A binder for this site on the bacterial ATP synthase epsilon chain had to cover a face built mostly of β-strands, where hydrophobic side chains lie among polar and charged ones. Burying the first kind can drive association, but covering the second costs them their water. Every structure and every effect on binding described here was computed, not measured.

Target sequence: MALNVELVSPTQQVWSGQAVMVSARTTDGDLGILPGHTPLFGVLVDGAVSIKGVDGTTKEFNVQGGFLSVSNNRVSILTESVN

Starting binder, a 94-residue minibinder: SEEDVYFSEEEQEFIEKFEEEYKKEGGGIDPEMYEFLKSVLKKKKRSFSEETLKRWIKVIIKLDFPEETKKHMIRILLLMLIILKELEEEEEKQ

The two are predicted to dock like this:
């Protein structure tokens, strides 16, 4: 079972794919999202968003602002900017 | 880059579809979420400007996402636009 992850900025889709884990920093603390996670809405703080792909590799994005939403193994990440 | 962000006729029709669904469902966002988003927008106006929110909507409309995912994301963004307008009106009355 895997997560379907989309990371978008105001200008483009930054990343889309399947992952086994997404890590992010929110105003409520750091969190790790695994397949089967319950519905979640969180507001991002500046920091790293880490996506561990189904192939075992990890991609890391430095995001500034935004929010994420989790539902039915889908993680949607909207950020103001990404490095 | 563009300073003014507009929705095309196609984008506006797409948004209106989701607004109709939102009204029929009685709003999917509870009052605690509304107050939370309002607090965030008061603190980070520049990070969540009207331009940025509209650009997110335009990107989301074009993506090949499941319709339920687009519906959820756009609904949150439209609520944030409404709150920004309310906050601007409150400032004008001071």
């Amino acid at each position: 079972m895997a997560l379907n992850v989309e990371l978008v900025s105001p200008t483009q889709q930054v990343w889309s794919g399947q992952a086994v884990m997404v890590s992010a920093r929110t105003t409520d603390g750091d969190l790790g999202i695994l397949p089967g996670h319950t519905p979640l809405f969180g507001v991002l703080v500046d920091g790293a968003v880490s996506i561990k792909g189904v192939d075992g590799t990890t991609k890391e994005f430095n995001v500034q602002g935004g929010f994420l939403s989790v539902s039915n193994n889908r993680v949607s990440i909207l950020t103001e900017s990404v490095n | 880059s563009e300073e003014d962000v507009y929705f095309s006729e196609e984008e506006q029709e797409f948004i209106e579809k989701f607004e109709e669904e939102y009204k029929k469902e009685g709003g999917g966002i509870d009052p605690e979420m509304y107050e939370f988003l309002k607090s965030v927008l008061k603190k980070k106006k520049r990070s969540f400007s009207e331009e940025t929110l509209k650009r997110w909507i335009k990107v989301i409309i074009k993506l090949d996402f499941p319709e339920e995912t687009k519906k959820h994301m756009i609904r949150i963004l439209l609520l944030m636009l409404i709150i920004l307008k309310e906050l601007e009106e409150e400032e004008e009355k001071q």

Each variant was compared with the baseline, the best design up to that point, which at first was the starting binder.

Mutating the binder's tryptophan 56 to threonine was predicted to weaken binding greatly. From helix 3, Trp56 had spread across the target's Ser9, Pro10, Gly66, Phe67, Leu78 and Thr79, and hydrogen-bonded to the Thr79 backbone. Threonine was presumably too small to replace that broad ring, and the model could no longer place the binder reliably.

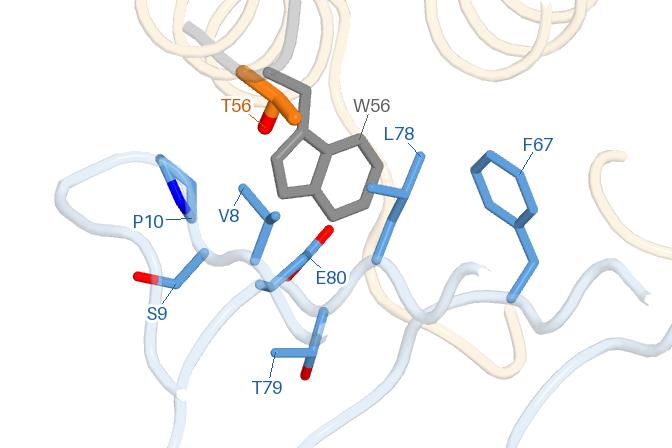
Tryptophan 56 to threonine near the target's Pro10, Phe67, Leu78 and Thr79, with the old side chain gray, the new one orange and target residues blue. The close-ups each come from a single predicted structure, whose polar contacts are dashed; the text counts only contacts that most of the models share.

Changing arginine 55 to glutamate, also in helix 3, was predicted to be deleterious. Arg55 had rested against the target's Pro10, and the variant had no dependable binding pose. Glutamate shortened the side chain and reversed its charge, and either might have mattered.

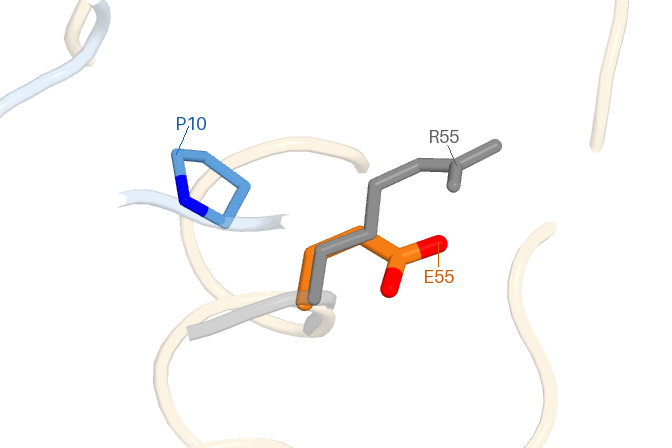
Arginine 55 to glutamate beside the target's Pro10.

With leucine 77 mutated to threonine, the design was less likely to bind, by the model. Leu77, in helix 4, had lain against the target's Phe67 and Leu78. The variant's placement was uncertain, perhaps because a short, partly polar side chain fitted that hydrophobic patch poorly.

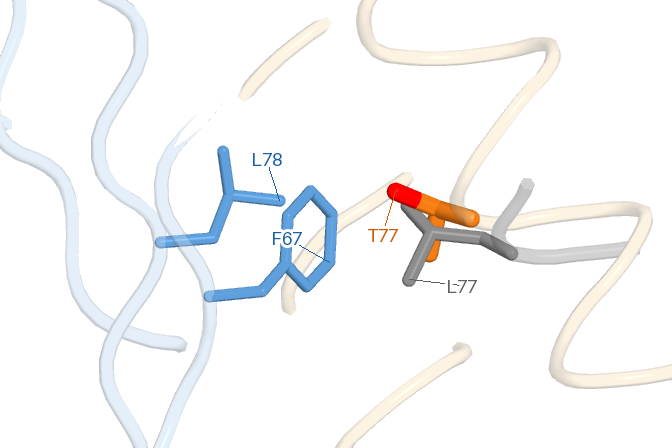
Leucine 77 to threonine, with the target's Phe67 and Leu78.

Threonine 52 to valine was predicted to weaken binding. This helix 3 residue had only grazed the target's Pro10 and Glu80, yet the variant yielded no reliable complex. The two side chains are similar in shape, so the hydroxyl may have had a role that the contacts did not reveal.

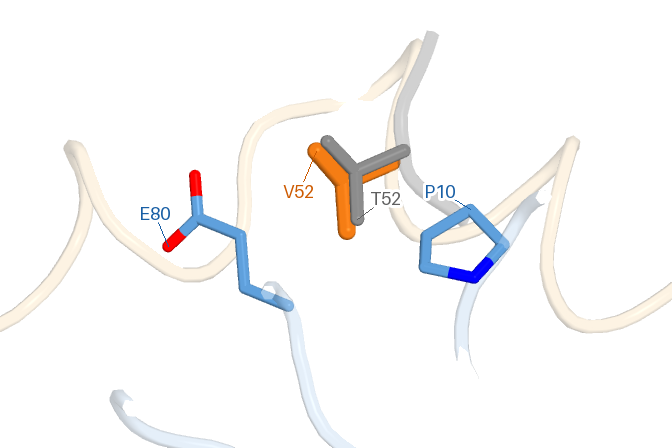
Threonine 52 to valine near the target's Pro10 and Glu80.

Replacing lysine 54 with tyrosine in helix 3 was predicted to be deleterious. Neither side chain touched the target consistently. Elsewhere, the binder's Phe65 and Met80 reached the target's Val8 and Phe67, respectively, while its Trp56, Val59 and Ile60 lost contact with the target's Gly66, Val8 and Leu78. The harm was probably indirect, through a shift in how helix 3 sat.

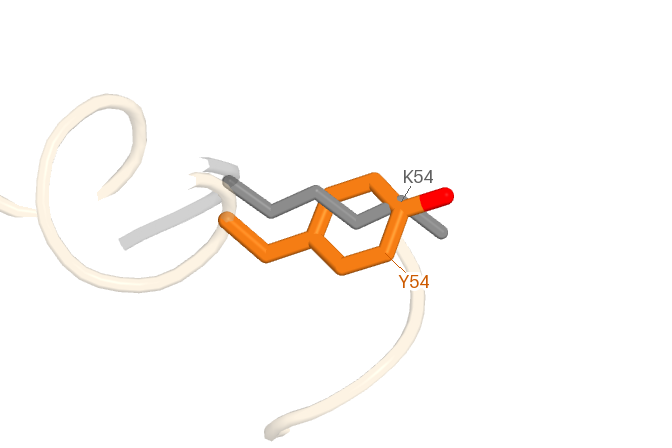
Lysine 54 to tyrosine, with no target residue close enough to draw.

Serine 47 to arginine made the design more likely to bind, by the model, and this variant became the baseline. Ser47, in a loop, had hydrogen-bonded to the target's Glu80, whereas Arg47 found no lasting partner. New packing appeared instead between the binder's Arg46, Phe48 and Met80 and the target's Thr27, Glu80 and Phe67, respectively. The benefit seemed to come from the way the surrounding residues settled.

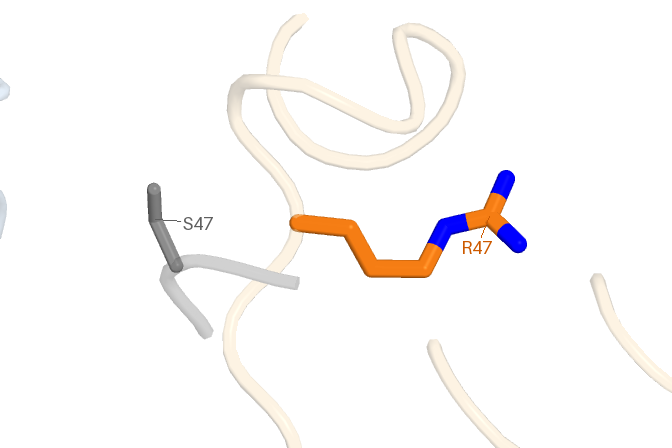
Serine 47 to arginine, with the old binder laid onto the new pose and no target residue close enough to draw.

The mutation of arginine 55 to lysine was predicted to weaken binding. Lysine kept both the positive charge and the contact with the target's Pro10. The binder's Phe48 traded the target's Glu80 for Val43, however, and its Arg46 and Thr69 stopped packing against the target's Thr27 and Arg74. Charge alone apparently did not account for arginine's value here.

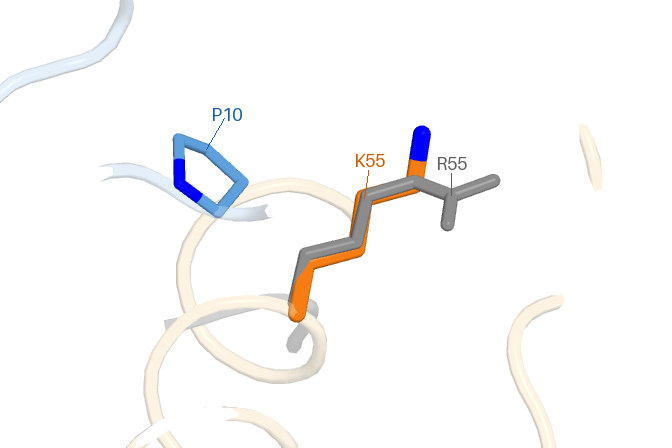
Arginine 55 to lysine beside the target's Pro10.

In helix 2, phenylalanine 36 to tyrosine was predicted to be deleterious. Phe36 had covered the target's Phe41 and Val43. Tyr36 stayed against Phe41 and hydrogen-bonded to its backbone, but left Val43. The binder's Arg47 formed a salt bridge with the target's Asp46, and its Phe48 moved from Glu80 to Val43, while its Met33 and Arg46 lost the target's Phe41 and Thr27. The new polar bonds seemingly did not repay the lost packing.

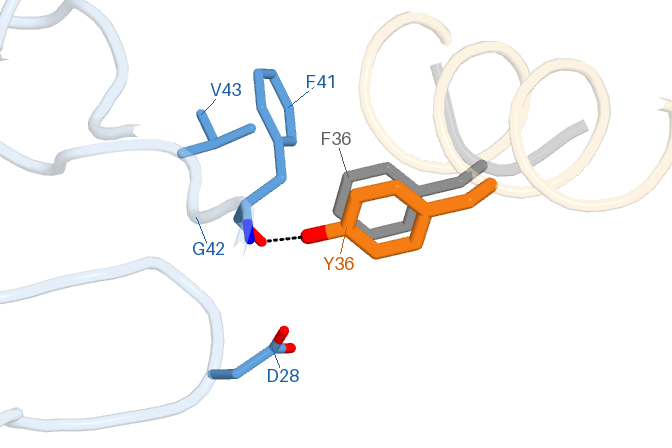
Phenylalanine 36 to tyrosine, with the target's Asp28, Phe41, Gly42 and Val43.

When threonine 52 was changed to aspartate, the design was far less likely to bind, by the model. Threonine's light touch on the target's Pro10 and Glu80 gave way to an unreliable pose. Repulsion from Glu80 may have contributed, although the earlier result with uncharged valine suggested a need for threonine itself.

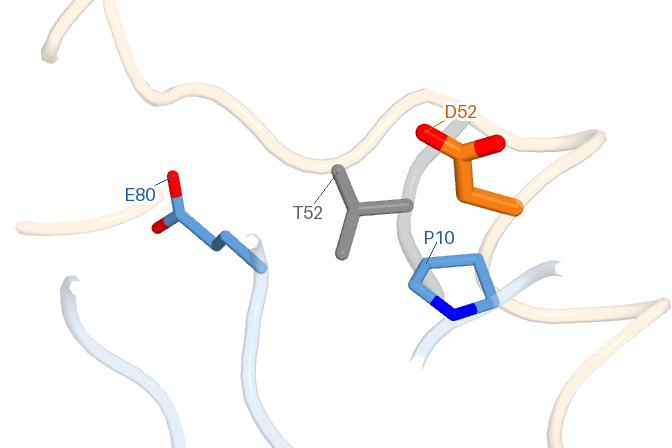
Threonine 52 to aspartate near the target's Pro10 and Glu80.

Valine 59 to threonine, in helix 3, was predicted to weaken binding. Val59 had nestled among the target's Val8, Pro10, Thr11 and Gln12. Thr59 hydrogen-bonded to the Pro10 backbone but packed only against Thr11 and Gln12, and the binder's Phe48 and Trp56 lost the target's Glu80 and Gly66. A methyl group appeared to serve this spot better than a hydroxyl.

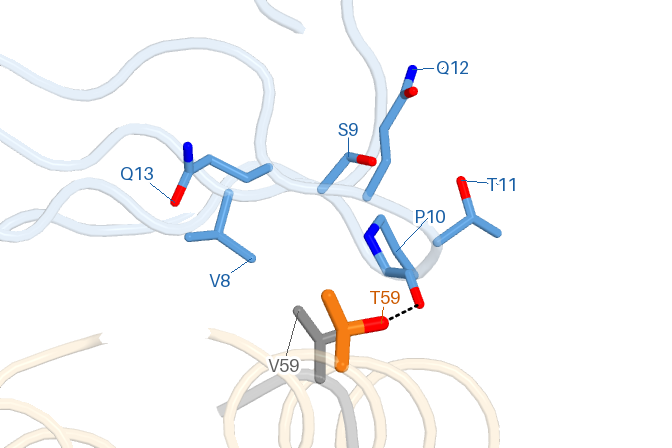
Valine 59 to threonine, with the target's Val8, Pro10, Thr11 and Gln12.

The model rated the phenylalanine 65 to tyrosine variant less likely to bind. Phe65, in the loop between helices 3 and 4, had lain against the target's Glu6 and Val8, and tyrosine kept only Glu6. The binder's Arg47 paired with the target's Asp46, but its Arg46 and Phe48 slipped off the target's Thr27 and Glu80. The added hydroxyl found no hydrogen bond on the target to offset these losses.

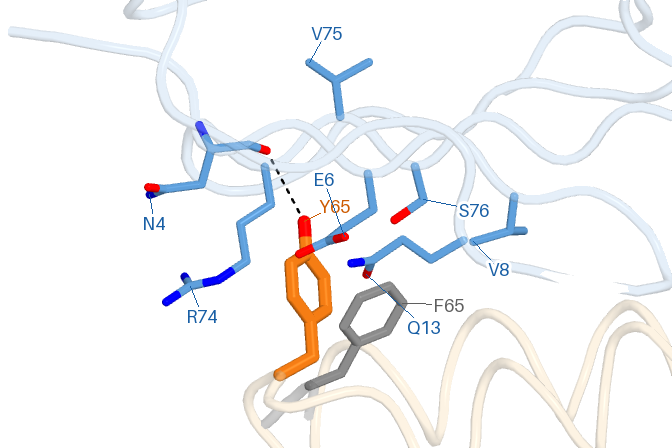
Phenylalanine 65 to tyrosine near the target's Glu6, Val8, Gln13 and Arg74.

Phenylalanine 65 to glutamate was predicted to be beneficial, and it joined Arg47 in the baseline. Glu65 gave up the ring's packing on the target's Glu6 and Val8, and even brought a like charge close to Glu6, but it hydrogen-bonded to the target's Gln13 and Ser16. Those bonds probably outweighed the repulsion. Since both tyrosine and glutamate lost Val8, what replaced that contact seemed to decide the result.

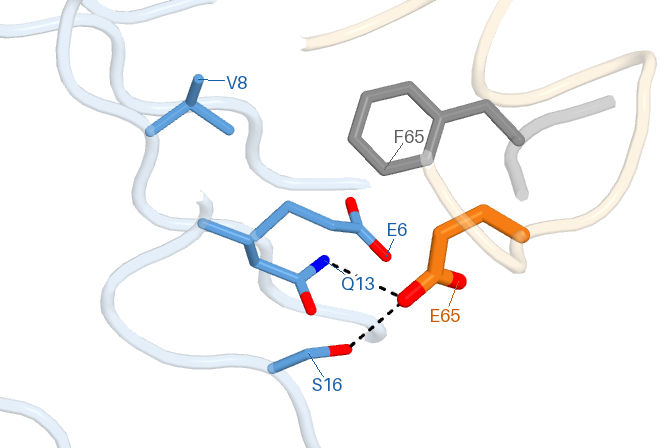
Phenylalanine 65 to glutamate, with the target's Glu6, Val8, Gln13 and Ser16.

Mutating leucine 77 to phenylalanine was predicted to be strongly deleterious. Leucine's packing on the target's Phe67 and Leu78 was replaced by no trustworthy arrangement. With both the smaller threonine and the bulkier phenylalanine disfavored, this position appeared to need a close fit as well as hydrophobicity.

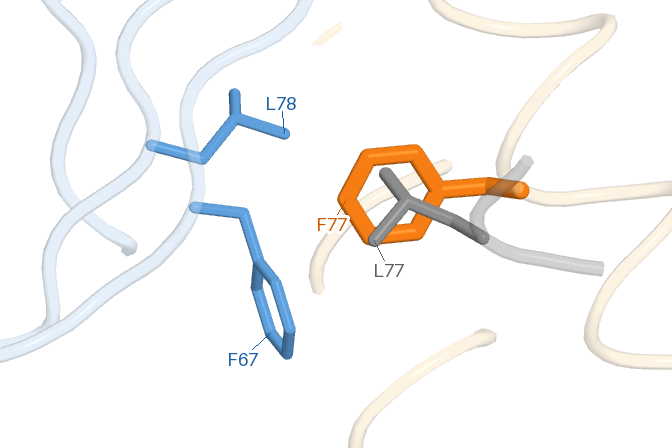
Leucine 77 to phenylalanine, with the target's Phe67 and Leu78.

Aspartate 64 to asparagine was predicted to be roughly neutral and was not carried forward. This loop position had no persistent target contact with either residue, which may be why removing its charge mattered little.

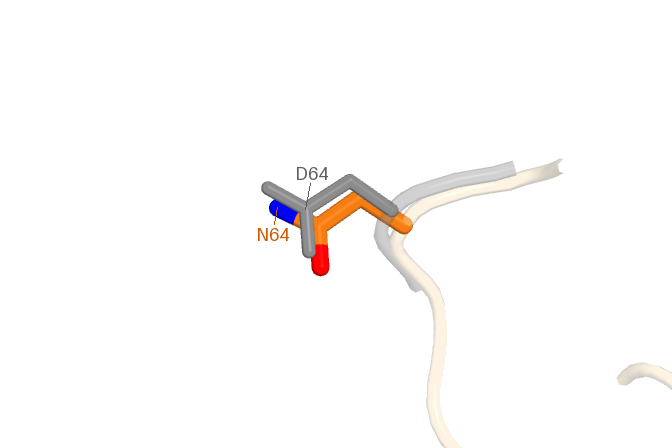
Aspartate 64 to asparagine, with no target residue close enough to draw.

Binding was predicted to weaken sharply when arginine 55 became tyrosine. Although aromatic rings often stack well on proline, this variant gave no dependable pose to succeed arginine's contact with the target's Pro10. A rigid ring was perhaps a poor substitute for a long, flexible side chain.

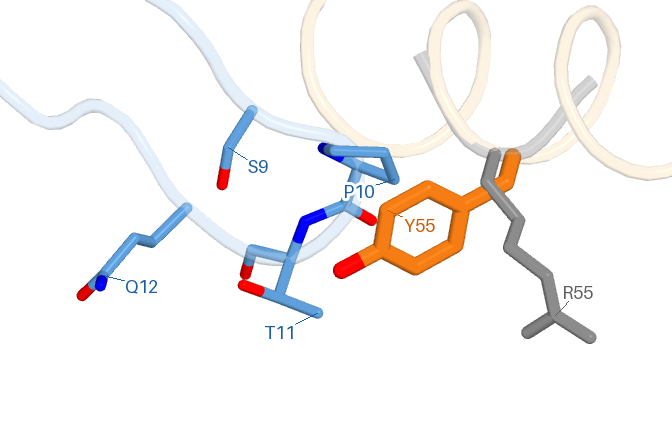
Arginine 55 to tyrosine, with the variant laid onto the earlier design's pose near the target's Ser9, Pro10, Thr11 and Gln12.

Arginine 55 to glutamate, repeated on the baseline carrying Arg47 and Glu65, made the design much less likely to bind, by the model. This time Glu55 remained against the target's Pro10, and the binder's Arg47 and Phe48 gained packing on the target's Glu80 and Val43. The contacts did not explain the penalty.

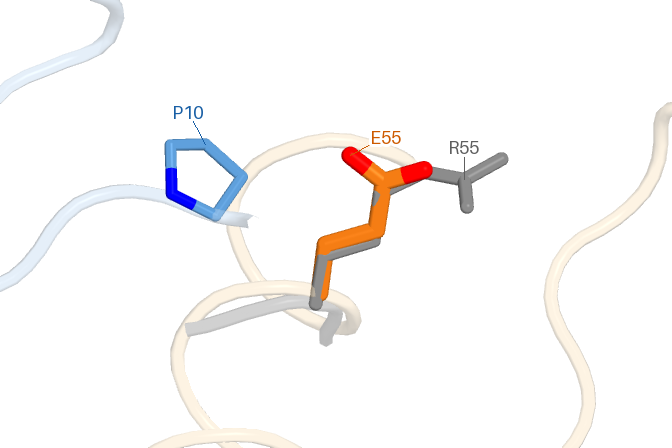
Arginine 55 to glutamate, with the target's Pro10.

Shortening isoleucine 60 to valine in helix 3 was predicted to strengthen binding, and the mutation entered the baseline. Ile60 had brushed the target's Val8 and Leu78, and Val60 brushed only Leu78. The binder's Met80 gained the target's Phe41, while its Trp56 and Val59 lost the target's Ser9 and Pro10. The smaller side chain may have let the helices settle differently, though the contacts gave no clear cause.

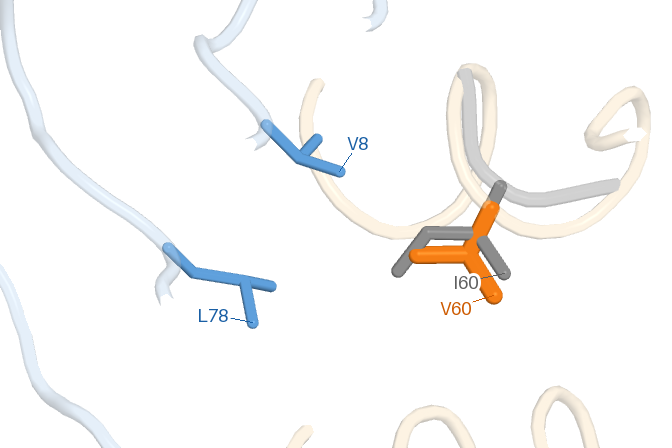
Isoleucine 60 to valine near the target's Val8 and Leu78.

Isoleucine 76 to leucine, in helix 4, was predicted to be highly deleterious. Both isomers packed against the target's Phe41 and Phe67, and the only contact lost was between the binder's Arg46 and the target's Thr27. That hardly explained so large an effect, which may have reflected the different branching of the side chain.

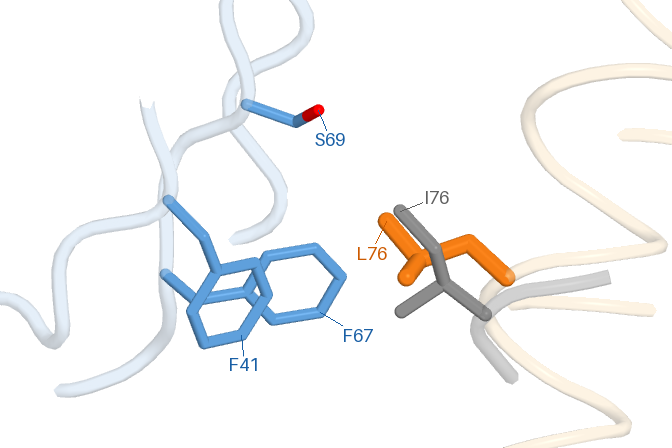
Isoleucine 76 to leucine, with the target's Phe41, Phe67 and Ser69.

The best design overall combined serine 47 to arginine, phenylalanine 65 to glutamate and isoleucine 60 to valine. By the model, it was far more likely to bind than the starting binder, and its interface was predicted with confidence.

Final sequence: SEEDVYFSEEEQEFIEKFEEEYKKEGGGIDPEMYEFLKSVLKKKKRRFSEETLKRWIKVVIKLDEPEETKKHMIRILLLMLIILKELEEEEEKQ

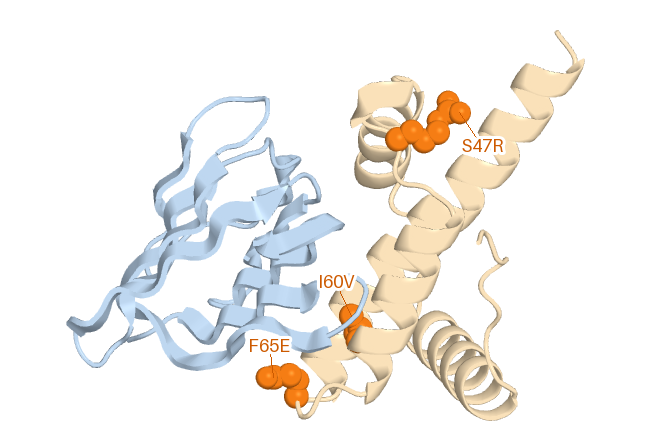
The final complex, with the target pale blue, the binder pale orange and the side chains that differ from the start as orange spheres.

The predictions favored a closely fitted hydrophobic center over the target's Phe41, Val43, Phe67 and Leu78. On the binder, this meant a large ring at Trp56 that also hydrogen-bonded to the target's Thr79 backbone, an unsubstituted ring at Phe36, and the particular aliphatic shapes of Ile76 and Leu77. The binder's Leu37, Val40, Phe48, Met73 and Met80 completed that surface, although they were never varied. Around the target's Val8 to Gln12, the preferred binder residues were arginine at 55, threonine at 52 and valine at 59, with valine also favored over isoleucine at 60.

At the polar edge, the predictions favored glutamate at binder position 65, which in the final model hydrogen-bonded to the target's Ser16 and formed a salt bridge with its Arg74. The binder's Thr69 and His72, also never varied, hydrogen-bonded to the target's Arg74 and Ser69. Arginine was preferred to serine at binder position 47, apparently through its neighbors. The changes to avoid, by the model, were hydroxyl groups at binder positions 36, 59, 65 and 77, altered size or branching at 56, 76 and 77, tyrosine at 54, and every replacement tried at 52 and 55, including the conservative ones.